# Reshaping a nanobody against a CheY-like receiver domain

The starting design was a nanobody (VHH) modelled against a largely helical face of a CheY-like response regulator receiver domain protein from Novosphingobium.

Target sequence: MTATIKEPPLVLVVEDGLLVAMAIEDALLERGFGVQVATTLARAEEIITQNLPQAALLDLQLPDGHSVELARRLHEAGCRVAISSALDSGEVFESCHFAARFGKPASPDLLADWVASVTDAGMPNPACPSPGTG

Starting design: QVQLVESGGGLVQAGGSLRLSCAASGSIFSNNVMGWYRQAPGKQRELVAAIDDEGSTYYADSVKGRFTISRDNAKNTVYLQMNSLKPGDTAVYYCNLYDSEDDIVDSYWGQGTQVTVSS

Structure prediction before any mutation:
């Protein structure tokens, strides 16, 4: 076997606009993160079951619903969560006060900088909870 | 399976222009983005420009106003018009297809084409 390679911290991006997702992924990869992208809430749930991310960047509105419940569960599991929304989505967003909020359109660099500031790349952080806790 | 073939790279004087092309073939889903990344020696690959199947575009700040991306959906071909080239644009340019199947995203890559801008 070759030398052990440390796995990069995982960031989940849930975004149905592929152009936006591509730009966000590029900014995250540039900063040394691993990235998985889902275009629906259902697919994001499957990813989380297999591998809990250290941070998640969620679009508020997705083809199969709002990301509020997913955001809450990720937060309760210890994941750092940011939600991107249109400026006039305030009432829906009120139930996600624990999450960082970004108005659309949000700069991919701004989002990636936020991730770095709340995870291993920017500061000491606790180990992510294993599946089945919390 | 998807194959991507880049062309149009070369050597050009600073201030000059080049036009890159990339033809995609194989199983391509309707919801996709085609784009260009670049990688200079000793640097990470970076997204330069991208265009989705509806014609919406993205550009890196370093190329805005100088580069124009376009696509021909009938030919599954993407183009990058590169004007006012600078030595800092020197890199291998890679075509990318950013494609969604079953709500998960995968990337497909070409072999790259060299662009060299002399001062």
């Amino acid at each position: 076997m070759t030398a052990t390679i440390k796995e990069p911290p995982l960031v989940l991006v849930v975004e149905d606009g592929l152009l936006v997702a591509m730009a966000i992924e590029d900014a995250l990869l540039e900063r040394g993160f691993g990235v998985q992208v889902a275009t629906t809430l259902a697919r994001a749930e499957e990813i989380i079951t297999q591998n809990l991310p250290q941070a998640a960047l969620l679009d508020l509105q997705l083809p199969d619903g709002h990301s509020v419940e997913l955001a809450r569960r990720l937060h309760e599991a210890g994941c750092r969560v940011a939600i991107s929304s249109a400026l006039d989505s305030g009432e829906v967003f009120e139930s996600c006060h624990f999450a960082a909020r970004f108005g659309k359109p949000a700069s991919p660099d701004l989002l990636a900088d936020w991730v770095a500031s709340v995870t291993d790349a920017g500061m000491p952080n606790p180990a992510c909870p294993s599946p089945g806790t919390g | 399976q998807v194959q991507l073939v880049e062309s149009g790279g070369g050597l050009v004087q600073a201030g000059g222009s080049l036009r890159l092309s990339c033809a995609a073939s194989g199983s391509i889903f309707s919801n996709n983005v085609m784009g260009w990344y670049r990688q200079a020696p000793g640097k990470q690959r970076e997204l330069v420009a991208a265009i989705d199947d509806e014609g919406s575009t993205y550009y890196a700040d370093s190329v805005k106003g100088r580069f124009t991306i376009s696509r021909d959906n009938a030919k599954n071909t993407v183009y990058l018009q590169m004007n006012s080239l600078k030595p800092g644009d020197t890199a291998v340019y890679y075509c990318n297809l950013y494609d969604s199947e079953d709500d998960i995203v995968d990337s497909y890559w070409g072999q790259g084409t060299q662009v060299t801008v002399s001062s």

Numbering is sequential along each chain and follows no antibody scheme. Binder V33 in CDR1 and Y98 in CDR3 covered a hydrophobic patch around target L18 and M22. The framework reached target D26 and E30, while CDR3 residues 103 to 105 lay along target V37, T39, T40 and R43. All structures and outcomes here reflect a model's predictions, not laboratory measurements.

## V33S/Y98L

Binder V33 touched target L18, L19 and M22, while Y98 rested on target L18, A21 and M22 and hydrogen-bonded to E25. Predicted affinity fell sharply with this pair. Serine lost target L19, leucine kept only M22, and the CDR3 backbone bonds to target T39 disappeared. The smaller side chains probably left the patch poorly covered, though neither was tested alone.

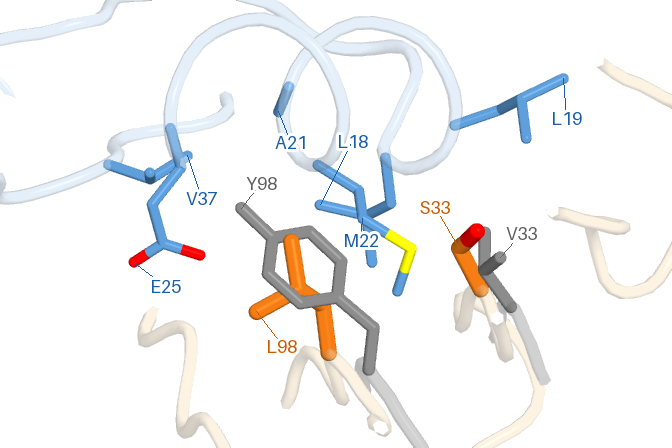
V33S/Y98L is shown near target L18, M22 and E25, with old side chains gray, new ones orange and target residues blue. Dashes in these pictures mark polar contacts in a single prediction; the text goes by what most predictions agree on, which may be fewer bonds.

## D103S

Binder D103 bonded to target T39 through backbone and side chain, and leaned on T40 and R43. Serine left predicted binding about the same and was not kept. It preserved the packing without the bonds, suggesting that those contributed little here.

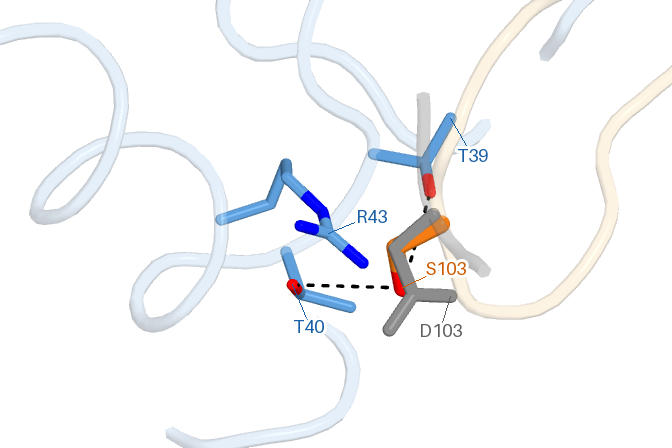
D103S is shown with target T39, T40 and R43.

## N32D/S100K

Binder N32 grazed target L18, and S100 packed against it. This candidate performed much like the start in silico and was set aside. Lysine added target T39, but D32 made no steady contact and binder N31 left target L18, so gains and losses may have cancelled.

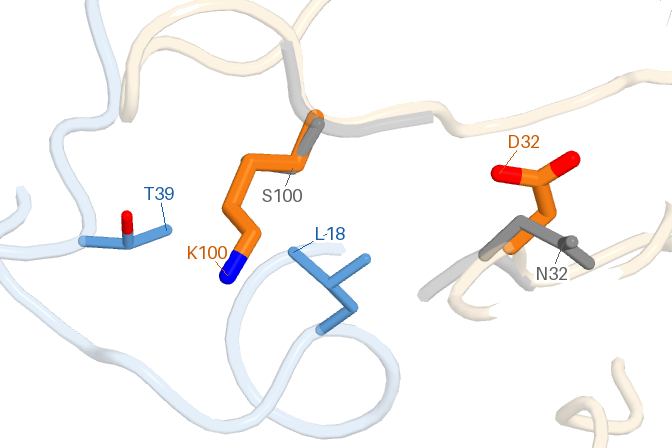
N32D/S100K appears beside target L18 and T39.

## V33I

Binder V33, seated against target L18, L19 and M22, was lengthened by one carbon. Predicted binding was much weaker. Isoleucine touched the same residues, so the contacts did not explain the drop; a tight fit at this position is one possibility.

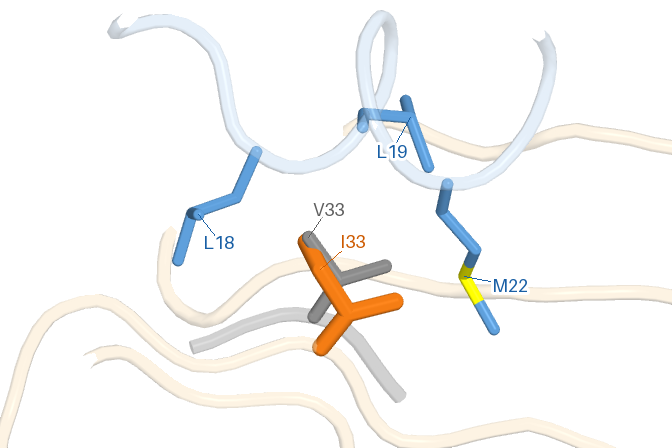
V33I faces target L18, L19 and M22.

## E54G/S107R

Neither binder E54 in CDR2 nor S107 in CDR3 had a steady target contact. Predicted affinity rose, and this candidate became the best design so far. R107 formed salt bridges with target E25 and D26, and binder Y37 gained a hydrogen bond to D26, although binder L47 and A50 lost packing. Pairing a positive charge with that acidic edge was the likeliest benefit, but G54, while still out of contact, may have contributed.

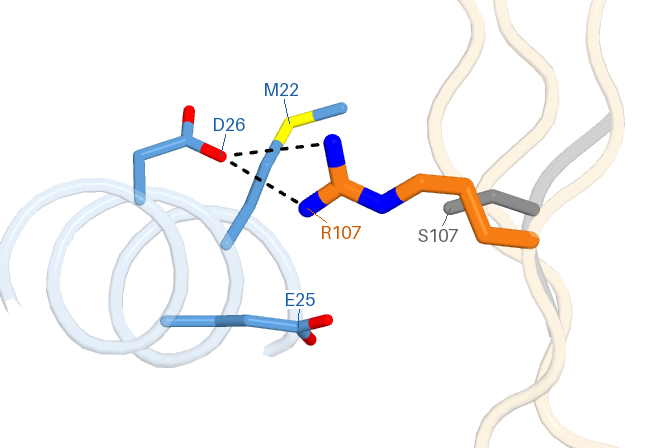
S107R is shown with target M22, E25 and D26.

## Y98F/D102F

Besides covering the hydrophobic patch, binder Y98 now hydrogen-bonded to target E25 and the A21 backbone. The backbone of binder D102 bonded to target R43. The double substitution underperformed badly in silico. F98 retained target L18 and M22 but no hydrogen bonds, and F102 had no stable contact. The missing tyrosine hydroxyl plausibly mattered, though its effect could not be separated from that of D102F.

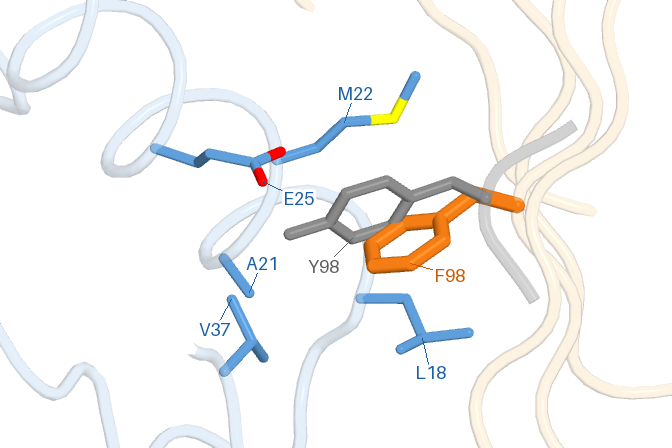
Y98F appears among target L18, A21, M22 and E25.

## D52S

Binder D52 in CDR2 lay against target L19. Replacing it with serine was predicted to destabilize the complex greatly. The nanobody adopted a different pose, with S52 hydrogen-bonded to target D26. Aspartate may have helped set the original orientation more than its modest contact suggested.

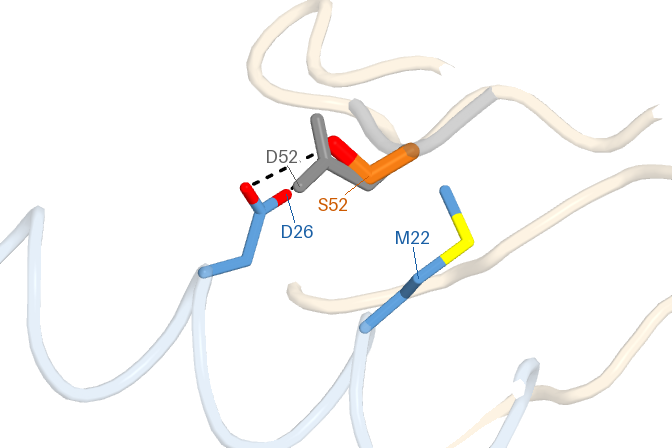
D52S is shown near target M22 and D26, with the old binder laid onto the new pose.

## R107K

Binder R107 bridged target E25 and D26. With lysine there, predicted affinity was lower. K107 paired only with E25, and binder Y37 lost its bond to target D26 as nearby contacts shifted. Since the charge was unchanged, arginine's broader guanidinium group probably suited the acidic pair better.

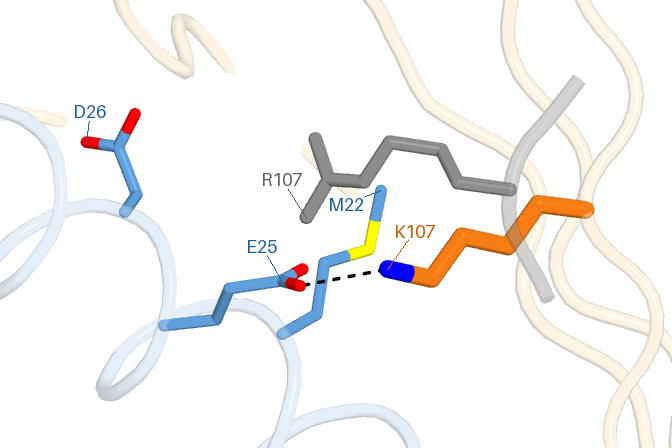
R107K sits beside target M22, E25 and D26.

## Y98N/S100A

Binder Y98 supplied both packing and hydrogen bonds along the target helix, and S100 touched target L18. Predicted binding weakened when both were shortened. N98 reached only target M22, and A100 scarcely met L18. Losing the aromatic ring was a likely cause, although alanine may have shared responsibility.

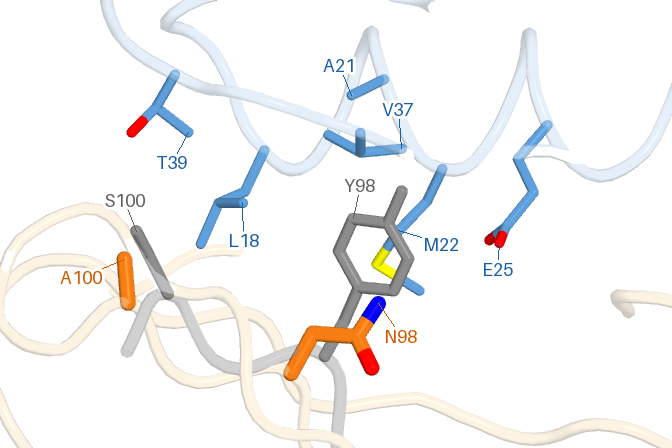
Y98N/S100A is shown with target L18, A21, M22, E25 and T39.

## S56Q/S100I

Binder S56 in CDR2 brushed target L19, while S100 rested on target L18. In silico, this candidate underperformed the best design so far. Q56 packed against target L19 and I100 added T39, but binder N31 lost its packing, and binder D102 and D103 lost hydrogen bonds to target R43 and T39, respectively. The added bulk may have displaced useful neighbours.

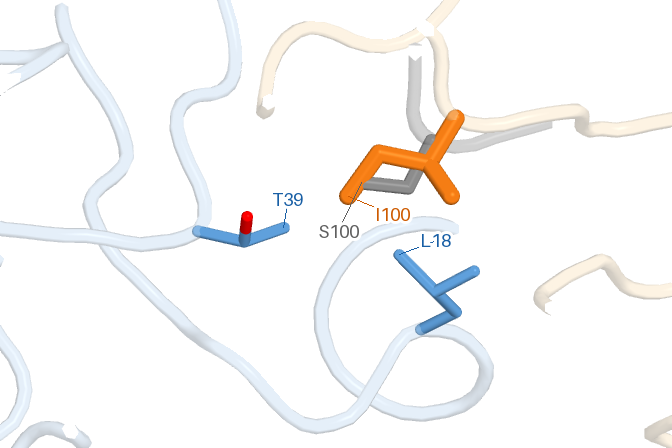
S100I appears with target L18 and T39.

## Y98F/R107W

Binder Y98 and R107 both engaged target E25, with the tyrosine also covering the hydrophobic patch and the arginine reaching target D26. Predicted affinity fell steeply. The nanobody could not be placed reliably, so no new contacts could be read. Removing both polar groups from the acidic edge was a plausible cause.

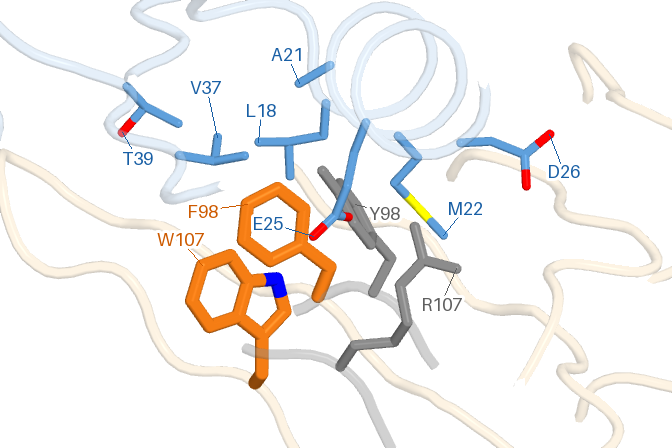
Y98F/R107W is drawn with target L18, M22, E25 and D26.

## S100D

Binder S100, in contact with target L18, became aspartate. The substitution was predicted to stabilize the complex and was carried forward alongside E54G/S107R. D100 kept target L18, packed against T39 and hydrogen-bonded to it. Lysine and isoleucine had reached T39 without that bond, which suggested that a short acceptor suited the site, though both had come with other substitutions.

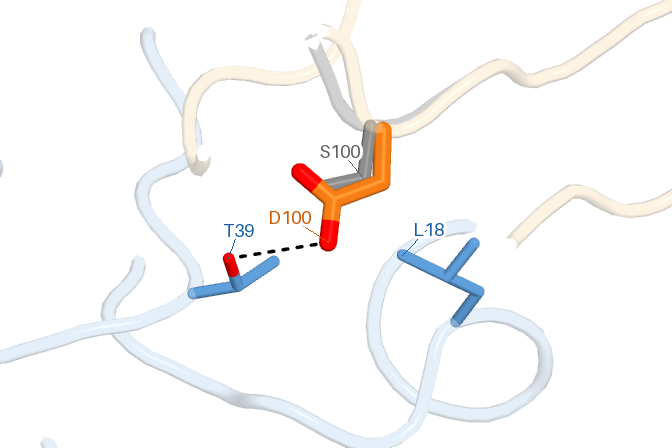
S100D is shown beside target L18 and T39.

## Y58M/D103Y

Binder Y58 in CDR2 now only skimmed target L19, while D103 made backbone bonds to target T39 and touched T40 and R43. Predicted affinity was essentially unchanged, and the pair was dropped. M58 packed against target L19 and A23, and Y103 preserved the aspartate's contacts. As with serine earlier, position 103 appeared tolerant of a different side chain.

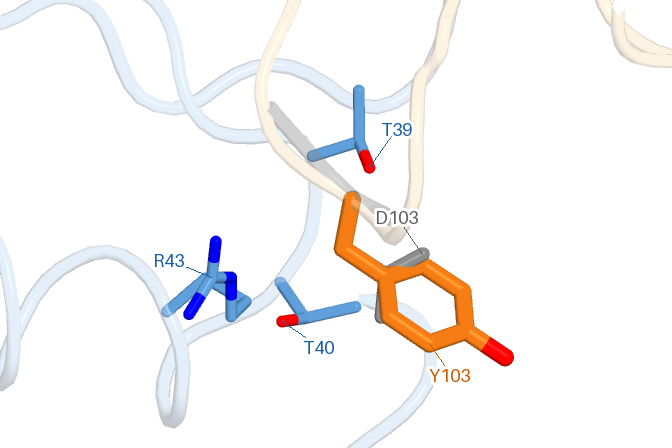
D103Y lies along target T39, T40 and R43.

## D100T/I104W

Binder D100 touched target L18 and bonded to T39, and I104 leaned on target R43. This candidate had far lower predicted affinity. T100 lost target T39, W104 spread across target R43, E46 and I47, and binder Y37 let go of target D26. The lost bond at 100, a shift forced by the large indole, or both could have been responsible.

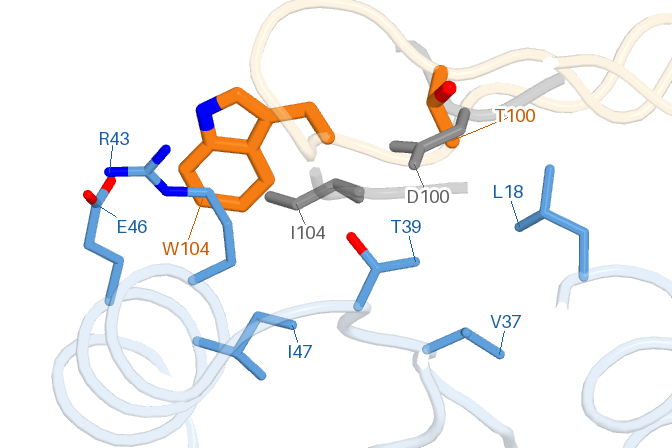
D100T/I104W is shown with target L18, T39, R43, E46 and I47.

## Y58R

Binder Y58, in marginal contact with target L19, became arginine. It outperformed the best design so far in silico and was kept. R58 only grazed target L19, V20 and A23, so direct contacts did not explain the gain. Longer-range attraction to the acidic target was one possibility.

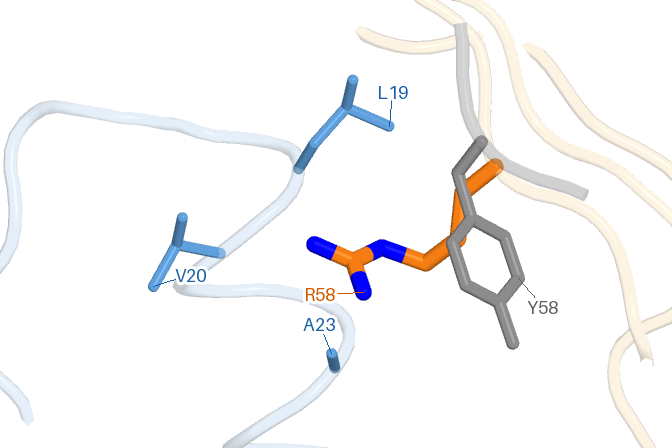
Y58R appears near target L19, V20 and A23.

## The final design: E54G/Y58R/S100D/S107R

The best design overall had a confidently modelled interface and much stronger predicted binding than the start.

Final design: QVQLVESGGGLVQAGGSLRLSCAASGSIFSNNVMGWYRQAPGKQRELVAAIDDGGSTRYADSVKGRFTISRDNAKNTVYLQMNSLKPGDTAVYYCNLYDDEDDIVDRYWGQGTQVTVSS

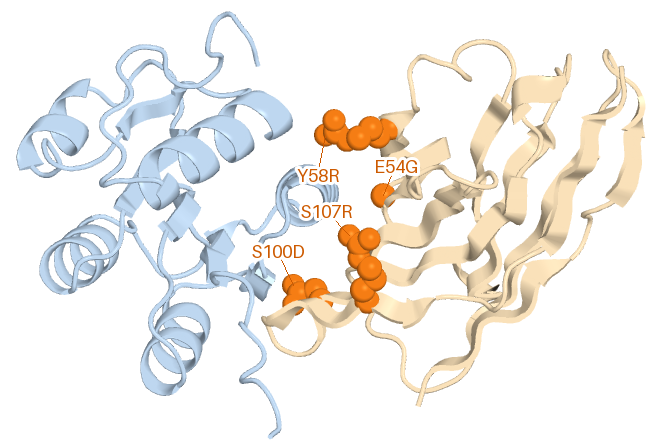
The final complex is shown with the target pale blue, the binder pale orange and side chains that differ from the start as orange spheres.

## What this target wants from a binder

The predictions favored valine at binder position 33 and tyrosine at 98 over target L18 and M22, with the tyrosine also bonding to target E25. Around that core, they favored arginine at 107 facing the target's acidic edge, aspartate at 100 bonding to target T39, and aspartate at 52 beside target L19. Arginine at 58 helped for less clear reasons. Binder residues 102 to 105 held target V37, T39 and R43 through backbone bonds and packing, and position 103 accepted varied side chains.

The predictions argued against resizing binder V33, replacing D52 with serine or trading R107 for lysine. Every candidate that replaced Y98 also underperformed in silico, although each carried a second substitution. Candidates with bulky hydrophobic residues at binder positions 100, 102 or 104 fared poorly too, even when those residues touched more of the target.